# Shaping a minibinder against a DUF306 protein

The binder covers a surface of β-strands bordered by helices and loops, where hydrophobic side chains lie among many charged ones. This surface belongs to the target, a DUF306 domain-containing protein from Pseudomonadota, and the sequence shown may be a single domain of it. All structures and binding effects described here are computed predictions rather than measurements.

Target sequence: MDFQSFLANGQVSVAFGTTYEALPEGFKTIRRHDIDKASGAFALYPDGIELLFEDGRLCLVQYEIARLGTLRLAGNIITGRTSLQDFKGYLDALRISYTECTQDDQQILVTTQHVKIYFENGMFATALKSW

Starting binder, 83 residues: NNNEDVEYVPMTVTMPDGSTETLEVDREFLRQDLSSPKTVGRYLARKYGADKARLREVDGKLRYDIEKDGELTVVEVPLSDIN

Predicted complex (target, then binder):
Amino acid sequence: MDFQSFLANGQVSVAFGTTYEALPEGFKTIRRHDIDKASGAFALYPDGIELLFEDGRLCLVQYEIARLGTLRLAGNIITGRTSLQDFKGYLDALRISYTECTQDDQQILVTTQHVKIYFENGMFATALKSW
Amino acid sequence: NNNEDVEYVPMTVTMPDGSTETLEVDREFLRQDLSSPKTVGRYLARKYGADKARLREVDGKLRYDIEKDGELTVVEVPLSDIN
Repeated sequence: MDFQSFLANGQVSVAFGTTYEALPEGFKTIRRHDIDKASGAFALYPDGIELLFEDGRLCLVQYEIARLGTLRLAGNIITGRTSLQDFKGYLDALRISYTECTQDDQQILVTTQHVKIYFENGMFATALKSW
Repeated sequence: NNNEDVEYVPMTVTMPDGSTETLEVDREFLRQDLSSPKTVGRYLARKYGADKARLREVDGKLRYDIEKDGELTVVEVPLSDIN
């Protein structure tokens, strides 16, 4: 699951709406982390990438830098210390279009493929796409 | 079924009208990890239709404040239930 393709194209290795039962066999050996047992909400972390299931169907994919450590974008190493300004420069270099907004003092970039990129204290925290 | 040896802990949800409900979560998912309590918060935000859940430790509890349209839903779990 490639971070640059995720940002540029919204590409995910598992389609949104996929049931747990329909996952490739390699995913079924990964520990499930129940978030709401009664509602069937749980997460998987293949290679540290978060796959959140609600009502038994994939609904969110997230690259959280604190869990992943490092990522690559535009030939650069991305960490939890990557600034908003540097991240924008990398998106611009890749011609990835985005808008910027602020929610509750948190800066957010939203790509045209609907990936939301969150910054905490001006530094990259996570990128996610939901269904 | 998901994991064979999963221990579940209840989280108490207090709705804006004062009613309560309980969510059962994997205890290991709530234990000290940089990511896992935030993942719970994101799920709770989605469940209750909010943009985010604000996580903090208050009076020996993990507490999520979930605000939608000026109304507050609170989710709490005592730290003693997690550790």

The binder's second strand pairs with the target through backbone hydrogen bonds, from binder E24 to target K37 and from binder D26 to target D34. Binder V25, F29 and Y43 gather around target I35. On the binder's second helix, K38, R46 and K47 form salt bridges with target E120, E54 and D36, respectively.

Every swap is on the binder. Each mutant is built from the best design so far and compared with it.

## The N-terminal loop and paired strands

With N2D, predicted binding stays about where it was. Binder N2, in the N-terminal loop, only grazes target R32, and the aspartate finds no lasting partner. Binder E24 gains a salt bridge to target K37 without evident benefit, and the swap is not kept.

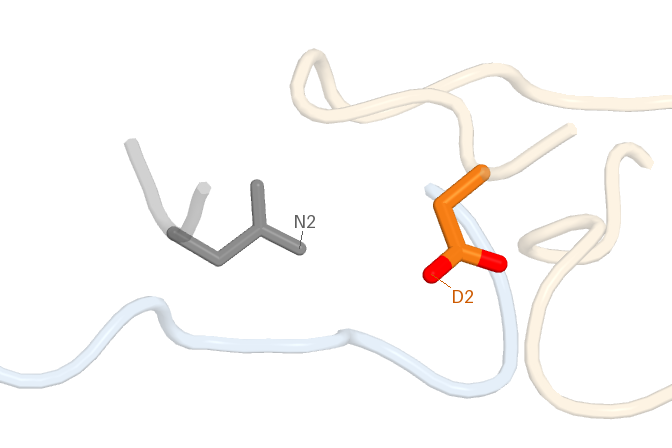
Binder swap N2D, with the old side chain gray and the new one orange; target residues, blue in close-ups, are too distant to appear here. Dashes in these pictures mark polar contacts in a single prediction; some don't hold up in repeat predictions, and the text doesn't count them.

Mutant Y8R+V25E+E28A has far lower predicted affinity than the starting design. On the binder's first strand, Y8 normally hydrogen-bonds to target D34 and rests against target D34 and K37. Binder V25 leans on target I35, while binder E28 has no stable contact. The mutant cannot be placed reliably on the target, so its contacts are unknown. Putting charges at two packing positions is a plausible cause.

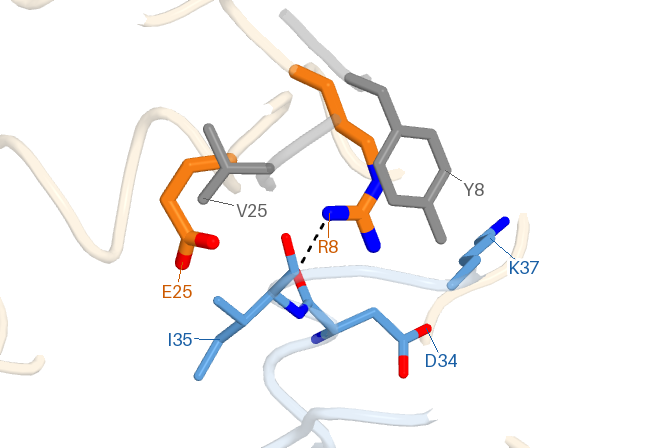
Binder swaps Y8R+V25E, with target D34, I35 and K37.

## The second helix and its surroundings

With K38N+T39I+D51Y in place, predicted binding falls. Binder N38 loses the lysine's salt bridge to target E120, and position 39 trades faint contacts with target I35 and E50 for faint ones with Y45 and R67. Binder Y51, in a loop, newly packs against target Q106, Y118 and E120 and hydrogen-bonds to E120. However, the binder shifts, separating its Y8 from target D34 and its L34 from target A66. These losses may outweigh the new contacts.

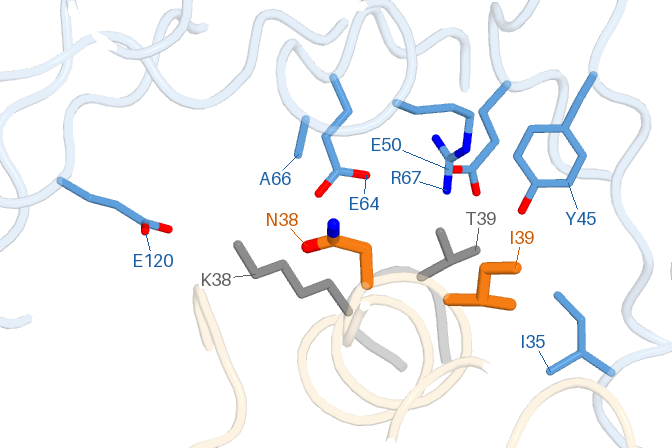
Binder swaps K38N+T39I, with target residues including Y45, E50, R67 and E120.

The N3Q+R46I+R54S mutant shows poorer predicted binding. Isoleucine at binder position 46 packs against target C59 and L60 but cannot replace the salt bridge to target E54. Binder Q3 settles against target D34, and binder S54, on the third strand, brushes target D104. Again the binder shifts, its Y8 leaving target D34 and its L34 leaving target A66. No single swap can be blamed.

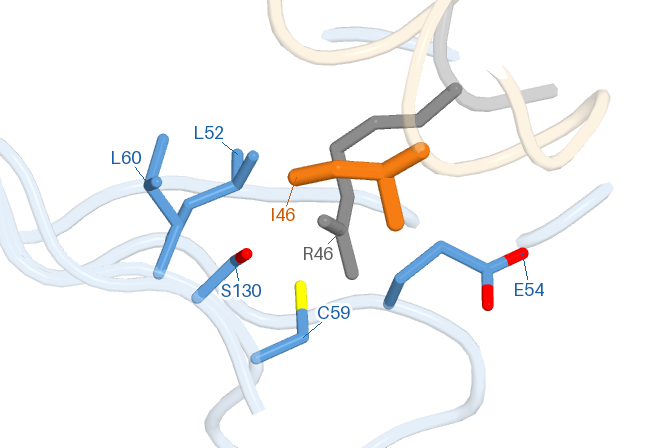
Binder swap R46I, with target L52, E54, C59, L60 and S130.

For Y8F+K47Y+R54F, predicted binding goes down sharply. No dependable bound arrangement emerges, so only the old contacts offer clues. Phenylalanine lacks the hydroxyl with which binder Y8 can bond to target D34, and tyrosine lacks the charge that pairs binder K47 with target D36. Binder R54 has no regular partner to lose, making the other two swaps likelier causes.

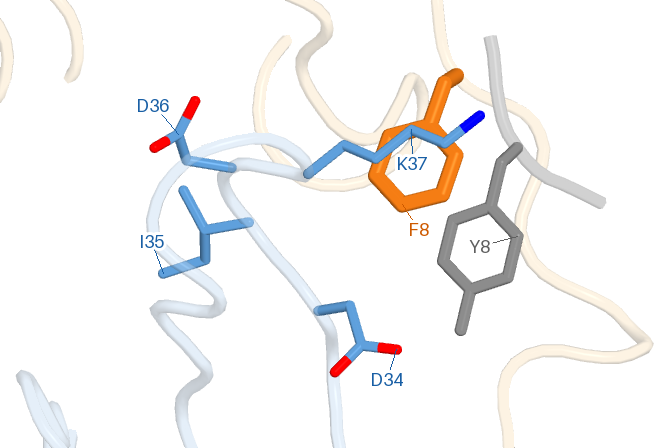
Binder swap Y8F, with target D34, I35, D36 and K37.

## Around target I35 and R67

Mutant V25T+P37D+N83Q has decreased predicted affinity relative to the starting design. Binder T25 still packs against target I35 and adds a hydrogen bond to its backbone. On the second helix, binder D37 forms a salt bridge with target R67 but lies near target E50 and E64, which may repel it. The binder's terminal residue 83 stays out of contact. Binder Q32 gains a hydrogen bond to target R67, while binder L34 and K38 lose their hold on target A66 and E120.

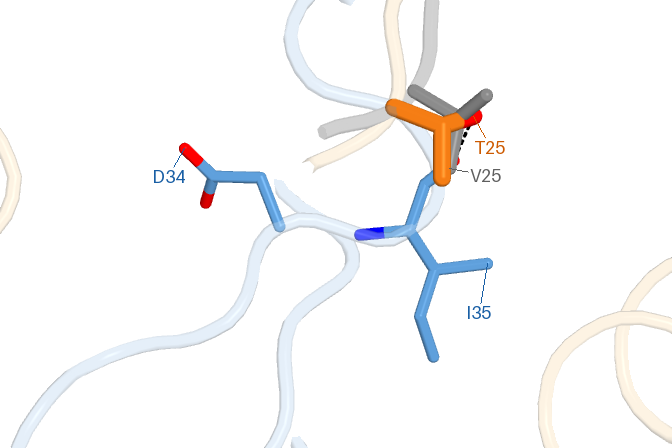
Binder swap V25T, with target D34 and I35.

With D33Q in place, modelled binding falls. Neither side chain at this binder loop position touches the target consistently. Binder L34, next door, loses its packing against target A66, so the aspartate may help shape the loop.

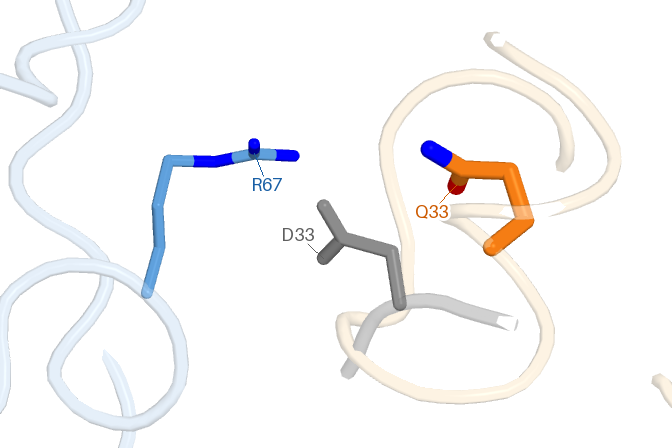
Binder swap D33Q, with target R67.

The V25T mutant shows better predicted binding and becomes the best design so far. Threonine has roughly valine's size and branching, both suited to a strand, but replaces a methyl group with a hydroxyl. Where valine simply packs against target I35, threonine hydrogen-bonds to its backbone, which probably explains the gain. This result also suggests that the earlier triple mutant suffers from its other swaps, most plausibly P37D.

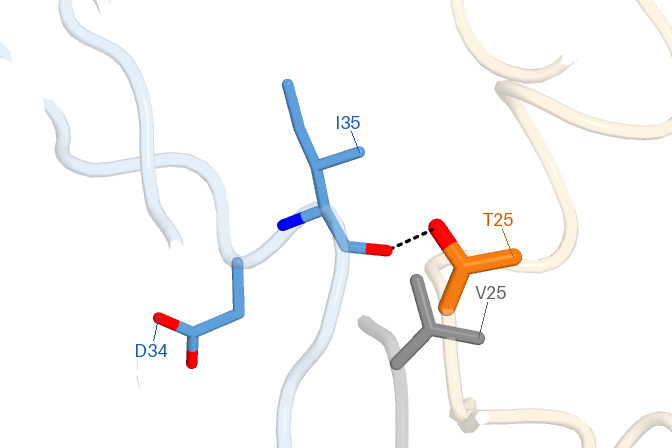
Binder swap V25T, beside target D34 and I35.

## The binder's first two strands

For N1M+N2S+Y8L, built with T25 in place, predicted binding goes down steeply. Binder residue 1 moves from target R31 to R32, and residue 2 loses a glancing contact with target R31. Binder L8 still packs against target K37 but gives up both the packing and the hydrogen bond with target D34. Every mutant that replaces Y8 fares much worse, which implicates the tyrosine, although none changes it alone.

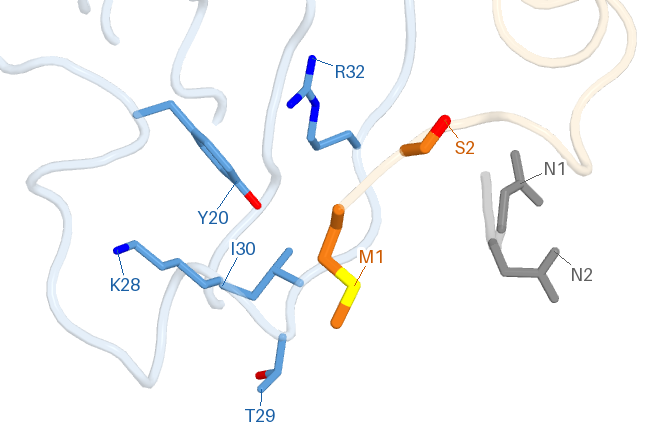
Binder swaps N1M+N2S, with target Y20, K28, T29, I30 and R32.

Mutant T12I has far lower predicted affinity than the best design so far. Neither threonine nor isoleucine at this first-strand position engages the target, and the contacts do not explain the loss.

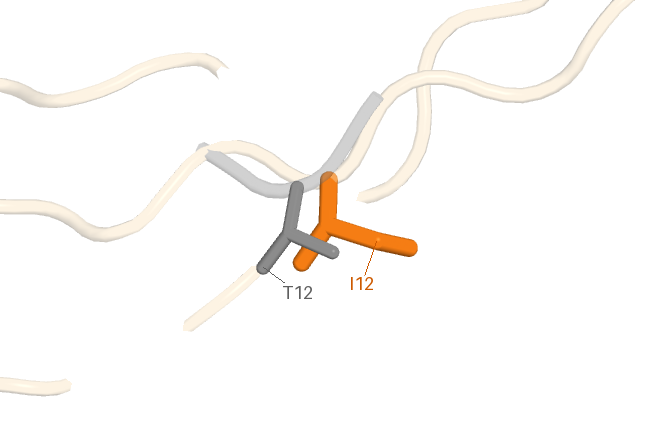
Binder swap T12I, with no target residue near enough to draw.

With T22V in place, predicted binding falls. This second-strand position has no persistent target contact before or after. Elsewhere, binder D26 gains a salt bridge to target R31, binder T39 a hydrogen bond to target E50, and binder V40 packing against target I35. These additions leave the decline unexplained.

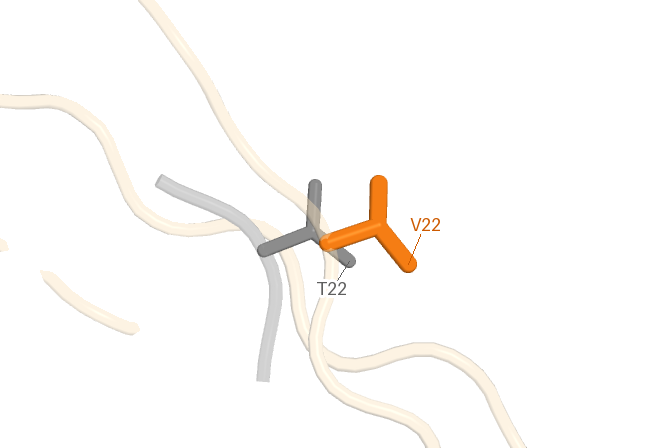
Binder swap T22V, with no target residue in drawing range.

## Target E54 and the loop around D104

The K52H mutant shows essentially unchanged predicted binding. In the loop after the second helix, binder K52 lies against target D104. Histidine keeps that contact, adds a hydrogen bond to it and reaches target Q103. Polar contacts at an interface's rim compete with water, which may be why these bring little. The swap is not carried forward.

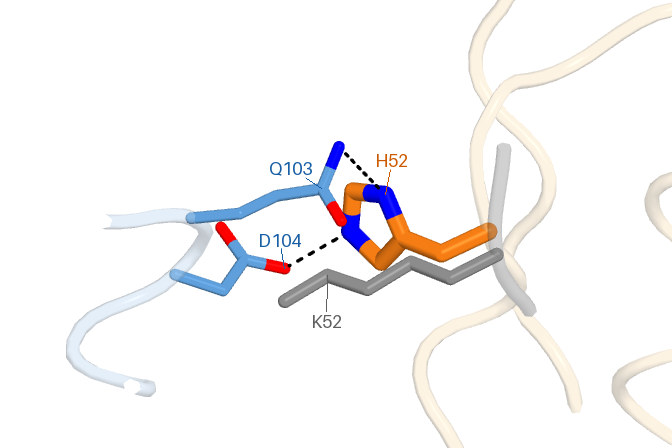
Binder swap K52H, with target Q103 and D104.

Mutant N3D+V13L+D51Y has reduced predicted affinity. Binder N3 skims target R31 and R32, whereas the new aspartate sits near target D34, pairing two negative charges. Binder position 13 remains out of contact, and binder Y51 adds target I108 to the existing packing against target Q103. Repulsion may contribute, but the swaps are not separated.

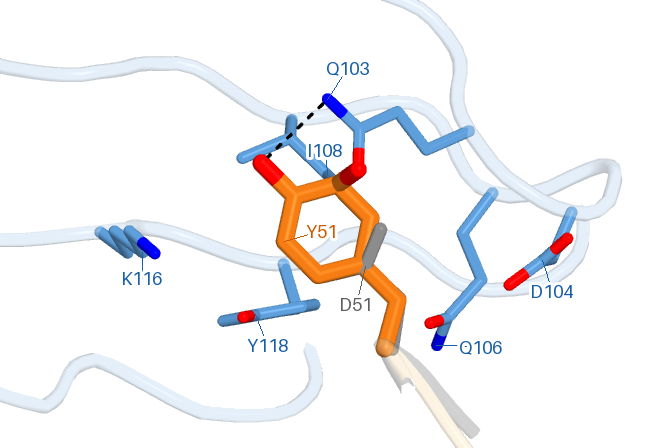
Binder swap D51Y, with target residues including Q103, D104 and I108.

With R46V in place, predicted binding falls sharply. In the best design so far, binder R46 forms a salt bridge with target E54, packs against target L60 and hydrogen-bonds to target S130. Valine, short and uncharged, scarcely reaches E54. Together with the earlier mutant containing R46I, this single swap suggests that the site needs arginine's reach and charge more than a purely hydrophobic side chain.

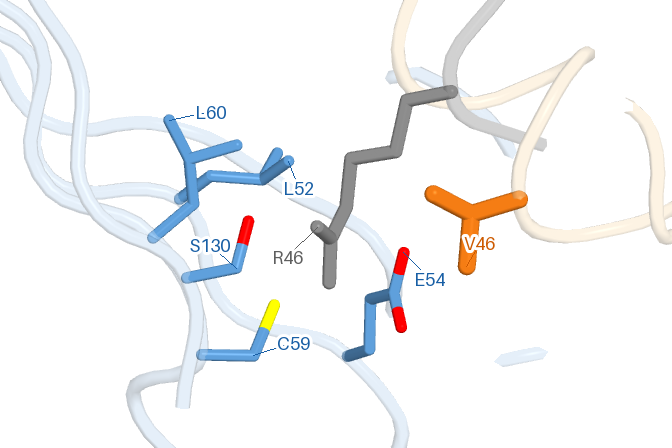
Binder swap R46V, with target L52, E54, C59, L60 and S130.

## The patch at target E50, E64 and R67

The N1M+N3D+P37R mutant shows poorer predicted binding. Binder residue 1 stays against target R31, while residue 3 loses its light contacts. Binder R37 retains proline's packing against target E64, adds a backbone hydrogen bond to it and reaches target Y45. It also brings a positive charge close to target R67. With both charges present, this patch may partly repel either aspartate or arginine, though neither is tested alone.

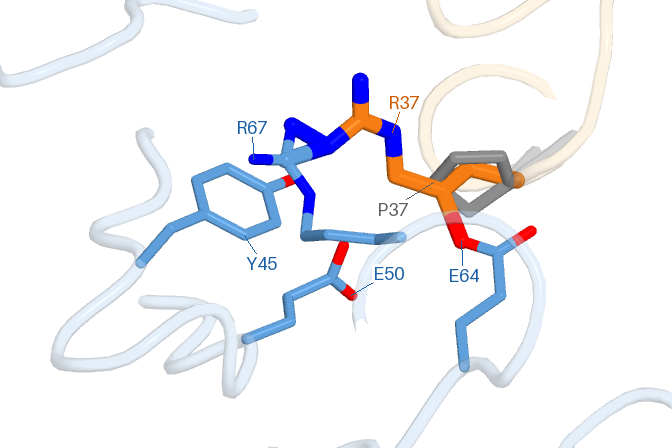
Binder swap P37R, with target Y45, E50, E64 and R67.

For T20E+Q32E+P37L, predicted binding goes up, and all three swaps are kept. Binder position 20, on the second strand, remains out of contact, and binder E32, on the first helix, just brushes target H33. Binder L37 gives up proline's contact with target E64 without finding another. Elsewhere, binder D26 gains a salt bridge to target R31, and binder T39 packs against and hydrogen-bonds to target E50. The swaps may help indirectly, but that salt bridge and hydrogen bond also appear in poorer mutants, so the cause remains uncertain.

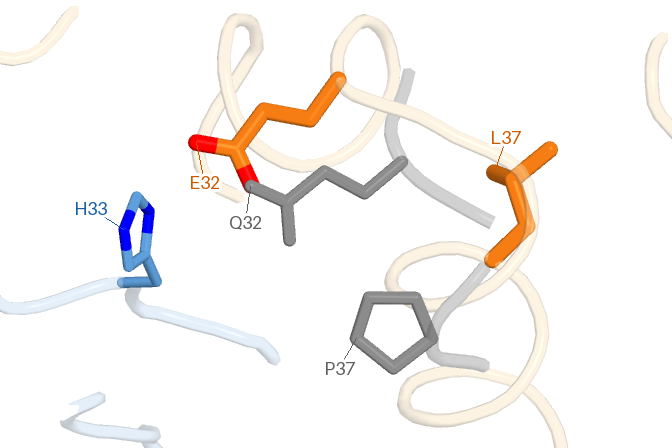
Binder swaps Q32E+P37L, with target H33.

## The interface as a whole

The best design overall carries T20E+V25T+Q32E+P37L. It is predicted to bind far better than the starting design, and its interface is modelled with confidence.

Final binder: NNNEDVEYVPMTVTMPDGSEETLETDREFLREDLSSLKTVGRYLARKYGADKARLREVDGKLRYDIEKDGELTVVEVPLSDIN

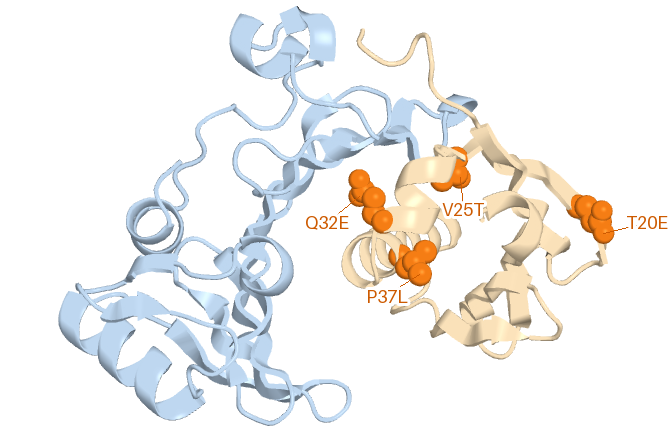
The whole final complex, with the target pale blue, the binder pale orange and side chains that differ from the start as orange spheres.

The predictions favor a binder anchored on the target's D34 to K37 segment. Binder E24 and D26 supply backbone pairing, and a threonine between them hydrogen-bonds to the backbone of target I35, the only swap that helps when tested alone. Binder F29, V40 and Y43 surround I35 with aromatic and hydrophobic side chains, although these positions are never varied. A tyrosine at binder position 8 appears to suit target D34 and K37 by combining packing with a hydrogen bond.

Along the binder's second helix, the predictions favor long, positive side chains facing the target's acids. The evidence is strongest for binder R46 opposite target E54, while binder K47 and R42 pair with target D36 and E50 in the final model. An uncharged residue seems preferable at binder position 37, beside the target's mixed charges.

The models argue against shortening binder R46 and, less directly, against replacing binder Y8 or placing like charges together. They also counsel care at binder T12, T22 and D33, where single swaps weaken predicted binding even though those residues make no lasting contact with the target.